A phenylalanine on a loop of the target, a probable nicotinate-nucleotide adenylyltransferase from Porphyromonas, gathers much of one binder helix around its ring. The binder is a 78-residue miniprotein, with a long N-terminal loop followed by two helices. All structures and outcomes here come from a structural model, so they are plausible predictions that have not been checked by experiment.

Target: MAKHIVLFSGSFNPMHIGHLCLANYVAELHPDVDEVWLMVTPANPFKSHTHLLDEDFRVRWASHQIGKHPKLKVSTIELSLPRPSYTFHTLKHLREQYPDYKFTLLMGMDSLETLPRWYEGERLIKDENILIYPRLGHDVPRSLSPLPKNITVIDAPIFDISATEIRSLLLQGHHLPYFLNMEITHPLYIELIDQLKHQPL

Starting binder: GKRLDLDEIDYAQLDPEPMAILEKLWKKYSKLFEEEVKEAKEESEDGTLSPAEIYDAFDEYEQMLAEEFMEELDELDQ

In silico complex, binder last:
């Protein structure tokens, strides 16, 4: 049987307990999953000056979060590929590098809403195995209802946690060690606060 | 409906037409944001805004951008 990798792409800006719990759920409780790869995406050029933590920092943070879990990995492959970062090209690269692996995409219901507009999005919808995690306030788009057989909404708990709200609360001076699964005295936590406070404007 | 989470949307993945729409909207809203921040700094007692105030203002304009973007995407389906 081919080794089955679920690809969970995101900015992880930063990775929070919701991301971690979802990745853990899929890795341990979804059928026939060998590993979940947390695929850190490149900087978004439209948000670089006020919202996005450094790529290296997001990787170090996520790596600390997953610790030594045997089924979770952080991947920097998308950071090493030409930009713009297209999922279609990432999959092609991964299949060349790991020809014996099976890949499945994991994305939120909100990402599904834009998927037909992604580069080669129709081919991704047609050809790829895709797992959709539920999000409050988002339903399957009418243009994709009923979902093709290769696209499945998973029965995961809803982790209604927002990195945007976390960053705002941190800037207000709140301490969120459990949302972030990181002690407030840890050097990475201190660096997170420092990067948020020193965003250019 | 639930507020869009722009951290979960990978704008870099888009085809040229929706990408051009996003670039247009980004230019529009980034300019409005910068003008709002500049005006707010001029009106403040010490000529500054806290990082939280700047972040909240940016987040508001980003949400407006995301809502308008989704509306224009829906129009492409017509």
């Amino acid at each position: 049987m081919a080794k089955h990798i679920v690809l969970f792409s995101g900015s992880f800006n930063p990775m929070h307990i919701g991301h971690l719990c979802l990745a853990n759920y899929v890795a341990e409780l979804h059928p026939d999953v060998d590993e979940v790869w947390l695929m850190v995406t490149p900087a978004n050029p439209f948000k670089s000056h006020t919202h996005l933590l450094d790529e290296d920092f997001r990787v170090r943070w996520a790596s600390h979060q997953i610790g030594k879990h045997p089924k979770l990995k952080v991947s920097t492959i998308e950071l090493s590929l030409p930009r713009p970062s297209y999922t279609f090209h990432t999959l092609k690269h991964l299949r060349e590098q790991y020809p014996d692996y099976k890949f499945t995409l994991l994305m939120g219901m909100d990402s599904l809403e834009t998927l037909p507009r992604w580069y080669e999005g129709e081919r991704l919808i047609k050809d790829e195995n895709i797992l959709i995690y539920p999000r409050l306030g988002h339903d399957v788009p009418r243009s994709l209802s009923p979902l093709p057989k290769n696209i499945t909404v998973i029965d995961a708990p809803i982790f209604d946690i927002s990195a945007t709200e976390i960053r705002s609360l941190l800037l207000q001076g709140h301490h969120l060690p459990y949302f972030l699964n990181m002690e407030i005295t840890h050097p990475l936590y201190i660096e997170l606060i420092d990067q948020l406070k020193h965003q250019p404007l | 409906g639930k507020r869009l989470d722009l951290d979960e949307i990978d704008y870099a993945q888009l085809d040229p037409e929706p990408m051009a729409i996003l670039e247009k909207l980004w230019k529009k809203y980034s300019k409005l944001f910068e003008e709002e921040v500049k005006e707010a700094k001029e009106e403040s007692e010490d000529g500054t805004l806290s990082p939280a105030e700047i972040y909240d203002a940016f987040d508001e304009y980003e949400q407006m951008l995301a809502e308008e973007f989704m509306e224009e995407l829906d129009e492409l389906d017509q």

That ring is target F46, met by binder M19, L22, E23 and W26 of helix 1. The binder's acidic loop runs past target R135, R167 and W118, while helix 2 stretches from target L171 to R117. Mutation positions always refer to the binder.

## Candidate 1: positions 12 and 55

With A to D at position 12 and Y to N at position 55, the design is predicted to bind better. On helix 2, Y55 lay across target H51, T164, R167, S168 and L171. The smaller asparagine hydrogen-bonds to H51 and stays against L171. Loop residue 12 only grazes the target either way, but nearby binder D10 gains contacts with target S111 and W118. Either mutation could be responsible, and both enter the working design.

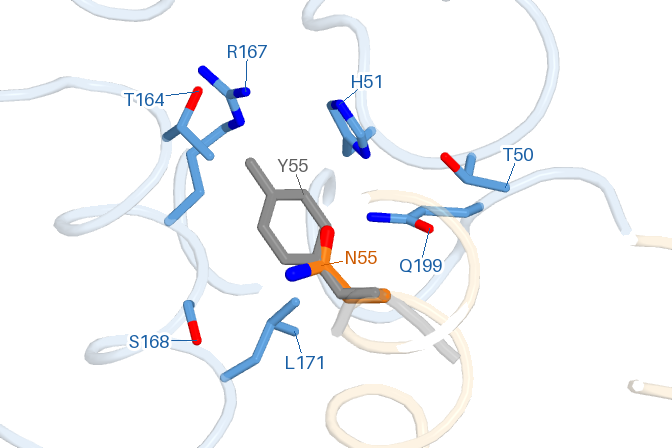
Y to N at position 55, with the old side chain gray, the new one orange and target residues, including H51 and L171, blue. In every panel, a dashed line is a polar contact in that particular model; the text goes by what most predictions agree on, which may be fewer bonds.

## Candidate 2: positions 56 and 58

Changing D to A at position 56 and F to Y at position 58 leaves predicted binding about the same. Helix 2 loses D56's hydrogen bond to target S168, which therefore looks dispensable. The ring at 58 keeps target H51 but leaves H49 and T50. Neither mutation is kept.

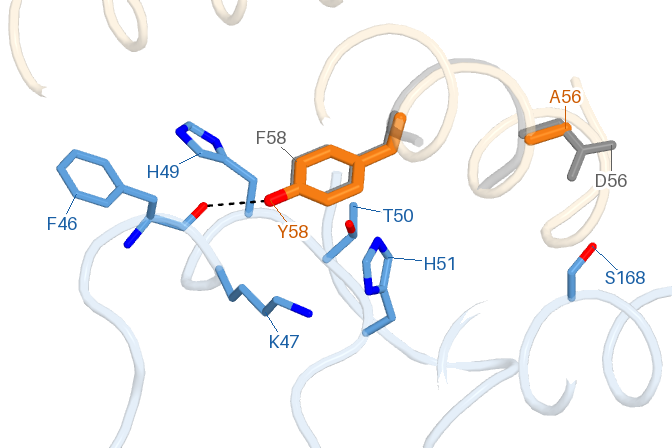
F to Y at position 58 and D to A at position 56, with target H49, H51 and S168.

## Candidate 3: positions 8, 10 and 19

Together, E to Y at position 8, D to V at position 10 and M to I at position 19 are predicted to destabilize the complex severely. No reliable pose emerges. E8 had paired with target R135, D10 had hydrogen-bonded to target S111, and M19 had touched target F46. Stripping two carboxylates from the loop is a plausible cause.

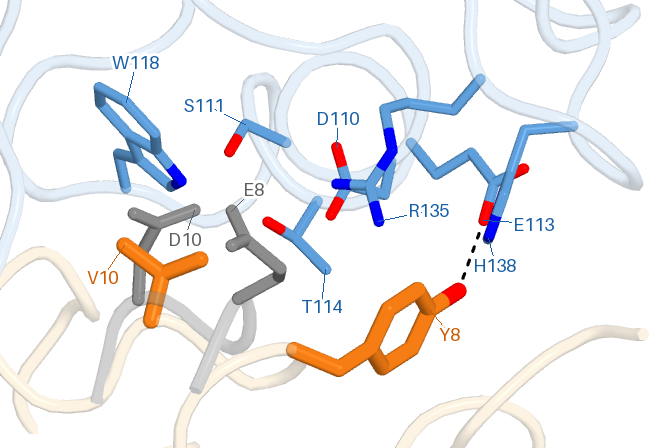
E to Y at position 8 and D to V at position 10, with target S111, W118 and R135.

## Candidate 4: positions 26, 70 and 73

This candidate carries W to M at position 26, M to L at position 70 and L to E at position 73, and is predicted to bind worse. M26 stays on target F46, but L70 lets go of target T114. E73 gains a salt bridge to target R117, while the binder loop loses those from D7 to target R167 and E8 to target R135. The losses apparently outweigh the gain.

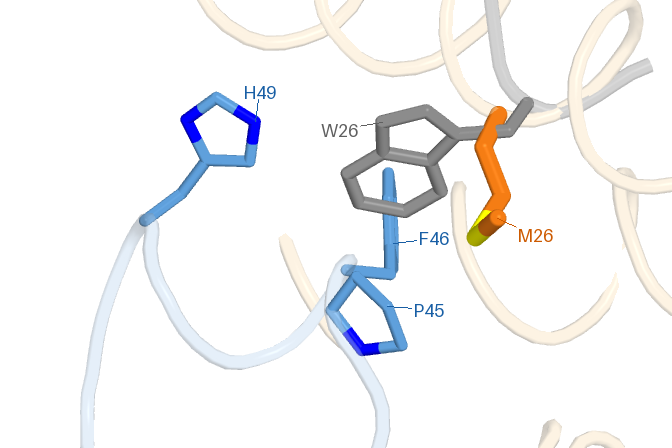
W to M at position 26, beside target P45, F46 and H49.

## Candidate 5: positions 7, 62 and 77

Combining D to L at position 7, E to N at position 62 and D to W at position 77 gives a design predicted to bind far worse, with no dependable placement. All three acids formed salt bridges: D7 with target K47 and R167, E62 with K47, and D77 with target R117. Neutral replacements presumably leave those charges without partners.

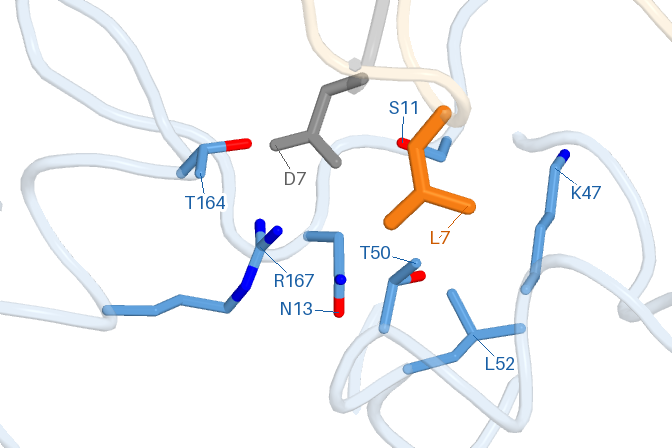
D to L at position 7, with target K47, T164 and R167.

## Candidate 6: positions 11 and 52

Y to H at position 11, paired with A to S at position 52, is predicted to destabilize the complex. The loop histidine keeps tyrosine's contacts with target N44 and F46 and adds a hydrogen bond to N44. On helix 2, the serine retains target L171 but loses Q172. These modest changes do not clearly explain the decline.

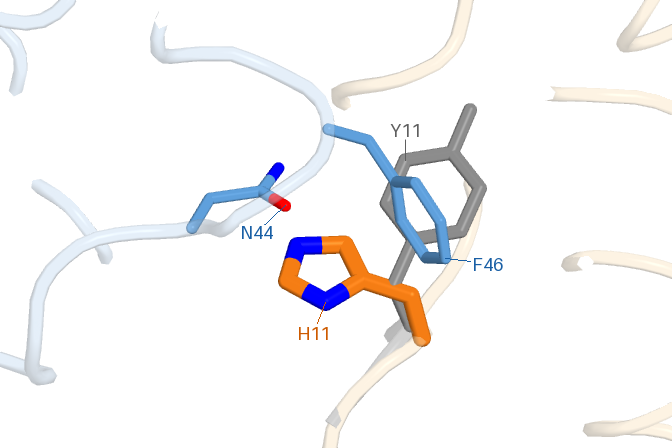
Y to H at position 11, next to target N44 and F46.

## Candidate 7: positions 5 and 51

After D to N at position 5 and P to V at position 51, the design is predicted to bind much worse. Asparagine preserves D5's shape but cannot form its salt bridge to target R135. V51 settles against target L171 as binder A52 and N55 come off it, and binder F33 leaves target L201. Both lost charge and disturbed packing may contribute.

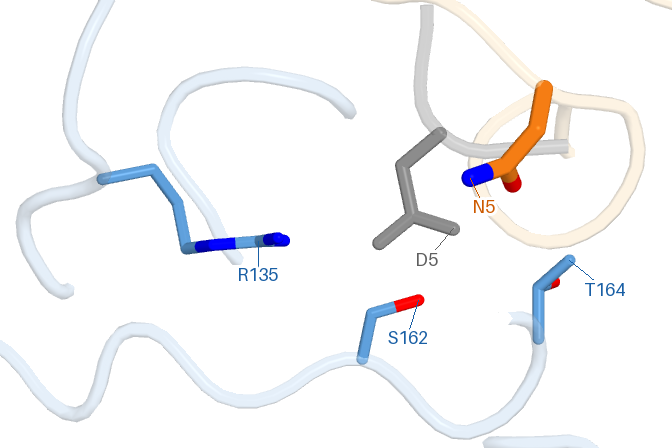
D to N at position 5, with target R135, S162 and T164.

## Candidate 8: positions 10 and 62

D to L at position 10 and E to R at position 62 are jointly predicted to destabilize the complex. L10 rests on target S9, giving up target S111 and W118. The charge reversal on helix 2 removes the salt bridge to target K47 and puts R62 near target R167, where repulsion is likely.

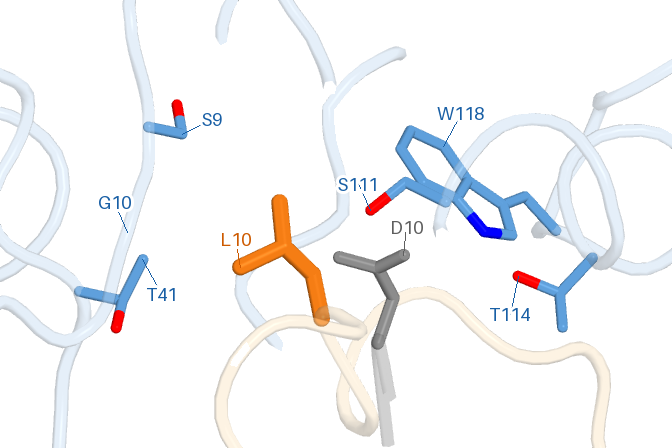
D to L at position 10, among target S9, S111 and W118.

## Candidate 9: positions 13, 26 and 34

With Q to P at position 13, W to M at position 26 and E to H at position 34, the design is predicted to bind far worse, and its pose is uncertain. W26 had covered target F46 and H49, which E34 only brushed. Q13 had hydrogen-bonded to target S85 and T87 and, backbone to backbone, Y119. Proline lacks both the amide side chain and a backbone NH, making it the leading suspect.

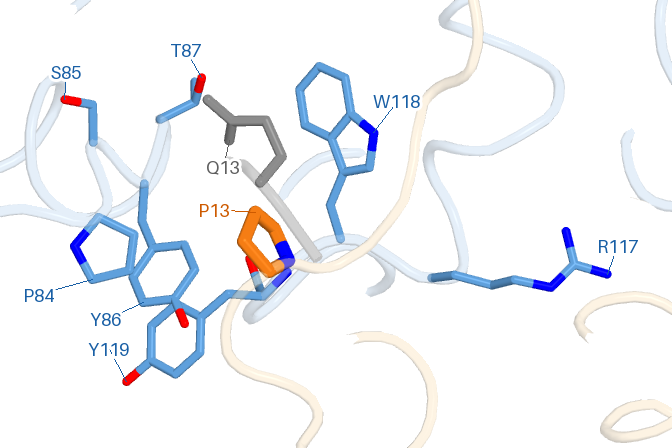
Q to P at position 13, laid onto the earlier design's pose, with target S85, T87 and Y119.

## Candidate 10: positions 15 and 26

D to N at position 15 and W to Q at position 26 leave the predicted stability of the complex essentially unchanged. N15 adds hydrogen bonds to the backbone of target R117 and W118. Q26 leaves target H49 but stays on F46 and bonds to its backbone, perhaps offsetting the lost aromatic surface. The working design stays as it is.

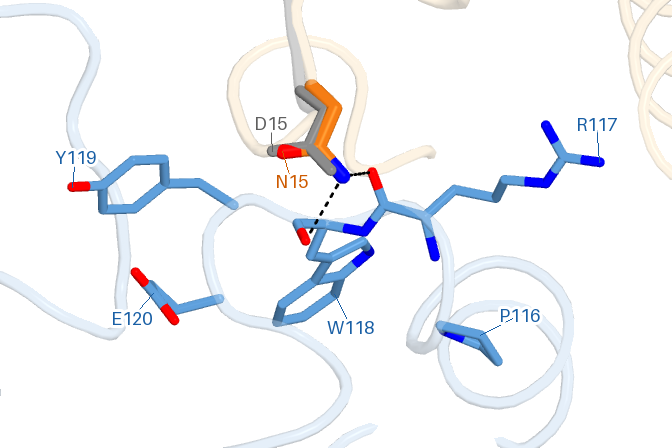
D to N at position 15, alongside target R117 and W118.

## Candidate 11: positions 26 and 58

The candidate with W to L at position 26 and F to Y at position 58 is predicted to bind worse. L26 keeps target F46 but loses H49, without the hydrogen bond glutamine offered. Y58 touches target H49 and T50 but not H51. Since candidate 2 tolerates this tyrosine, leucine is the likelier cause.

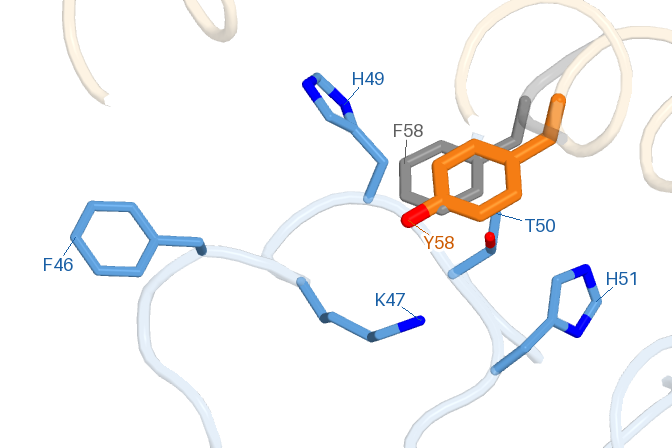
F to Y at position 58, near target H49, T50 and H51.

## Candidate 12: positions 8, 11 and 15

E to P at position 8, Y to L at position 11 and D to L at position 15 are predicted to destabilize the complex greatly, leaving no trustworthy pose. The original loop residues engaged target R135, the N44 and F46 pair, and the R117 backbone, respectively. Proline may distort the loop, or the leucines may suit these largely polar surroundings poorly.

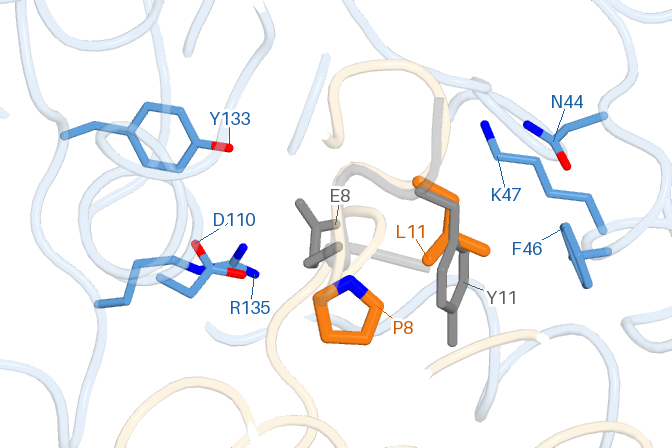
E to P at position 8 and Y to L at position 11, with target N44, F46 and R135.

## Candidate 13: positions 15, 22 and 58

Given D to K at position 15, L to A at position 22 and F to Y at position 58, the design is predicted to bind far better. K15 keeps the backbone bond to target R117, lies along R117 and W118, hydrogen-bonds to the P116 backbone and forms a salt bridge with target E122. A22 still touches target F46, and Y58 rests on target H51. Lysine's reach and charge offer the readiest explanation, though it is never tested alone. All three mutations join the working design.

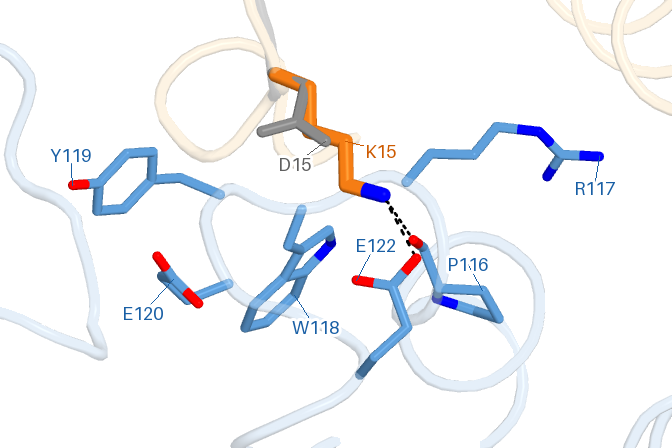
D to K at position 15, with target P116, R117, W118 and E122.

## Candidate 14: positions 52 and 73

A to Y at position 52 plus L to E at position 73 is predicted to destabilize the complex sharply. At opposite ends of helix 2, Y52 adds contact with target Q172 and E73 again pairs with target R117. Binder W26 loses target K47, but the contacts are mostly gains and do not account for the drop.

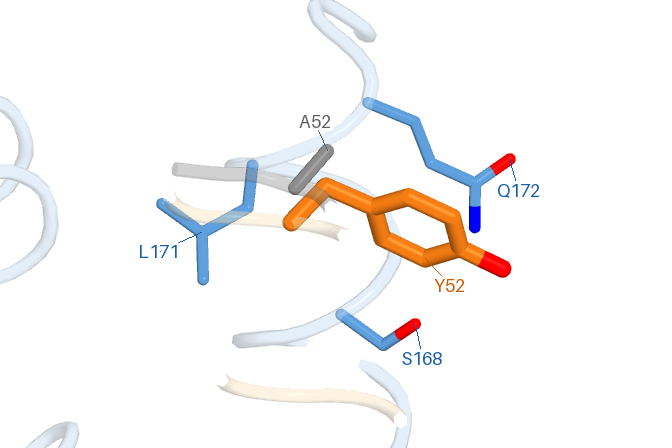
A to Y at position 52, beside target S168, L171 and Q172.

## Candidate 15: positions 2, 22 and 55

With K to Y at position 2, A to M at position 22 and N to T at position 55, the design is predicted to bind much worse. Y2 loses lysine's salt bridge to target E113, M22 leaves target F46, and T55 trades target L171 for S168. The pose shifts, and binder D5 and D7 lose their bonds to target R135 and T164, suggesting widespread disruption.

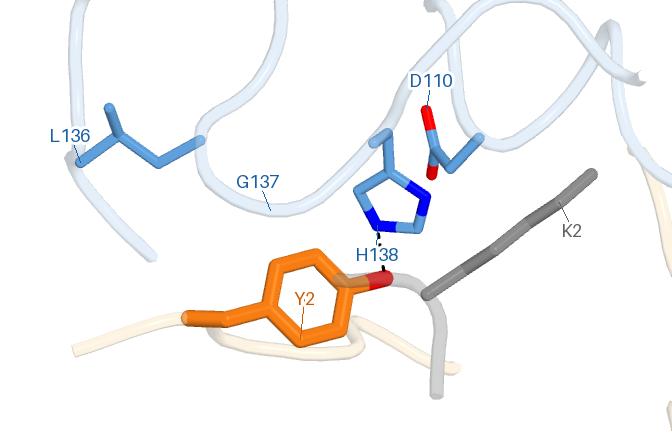
K to Y at position 2, with the old binder laid onto the new pose, near target L136, G137 and H138.

## Candidate 16: positions 12 and 55

D to N at position 12 and N to Y at position 55 are predicted to destabilize the complex strongly. Y55 recovers most of its original contacts, and N12 bonds to the backbone of target A43. Yet binder D7, L14 and K15 lose their bonds to target T164, Y86 and E122, respectively. As in candidate 1, the results may reflect how this pair of positions affects the seating of the loop.

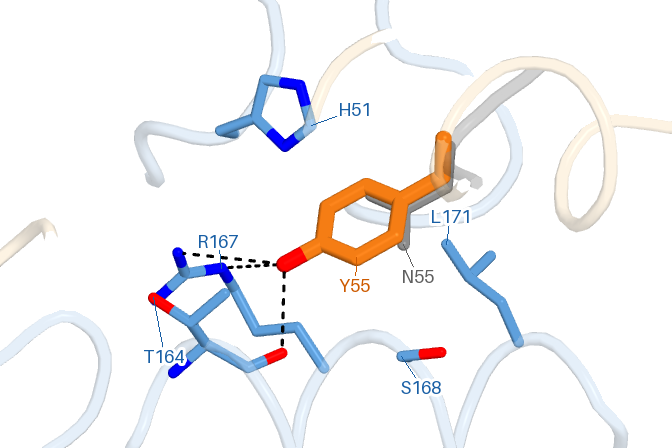
N to Y at position 55, with target H51, R167 and L171.

## What the target wants

The best design overall is candidate 13, which carries D12, K15, A22, N55 and Y58 and is predicted to bind far better than the start, with a confidently modelled interface.

Final binder: GKRLDLDEIDYDQLKPEPMAIAEKLWKKYSKLFEEEVKEAKEESEDGTLSPAEINDAYDEYEQMLAEEFMEELDELDQ

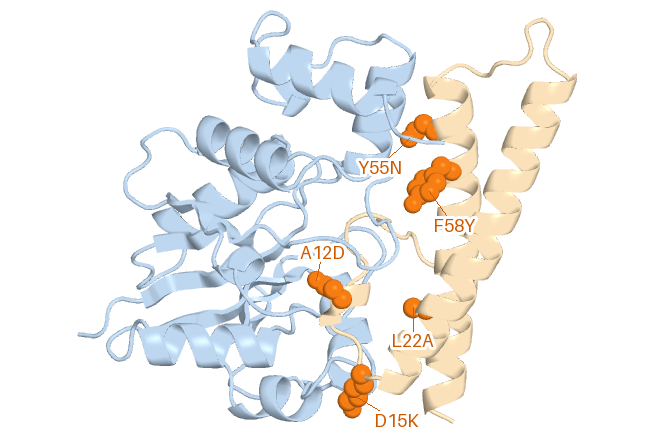
The final complex, with the target pale blue, the binder pale orange and side chains that differ from the start as orange spheres.

The predictions favor a polar binder loop with charges matched to the target: acids at 5 and 7 for target R135 and R167, and lysines at 2 and 15 for target E113 and E122. Binder D10 and Q13 supply hydrogen bonds around target W118. Helix 1 should cover target F46, with alanine sufficient at 22 and tryptophan, or possibly glutamine, at 26. On helix 2, the model favors compact P51, A52 and N55 near target L171 (N55 together with D12), an aromatic at 58 for target H51, and acids at 62 and 77 for target K47 and R117.

Because mutations always come in groups, each preference is an inference. The predictions argue against hydrophobic or proline replacements for the loop's polar anchors, arginine at 62, glutamate at 73 and tyrosine at 52 or 55, even where these add local contacts.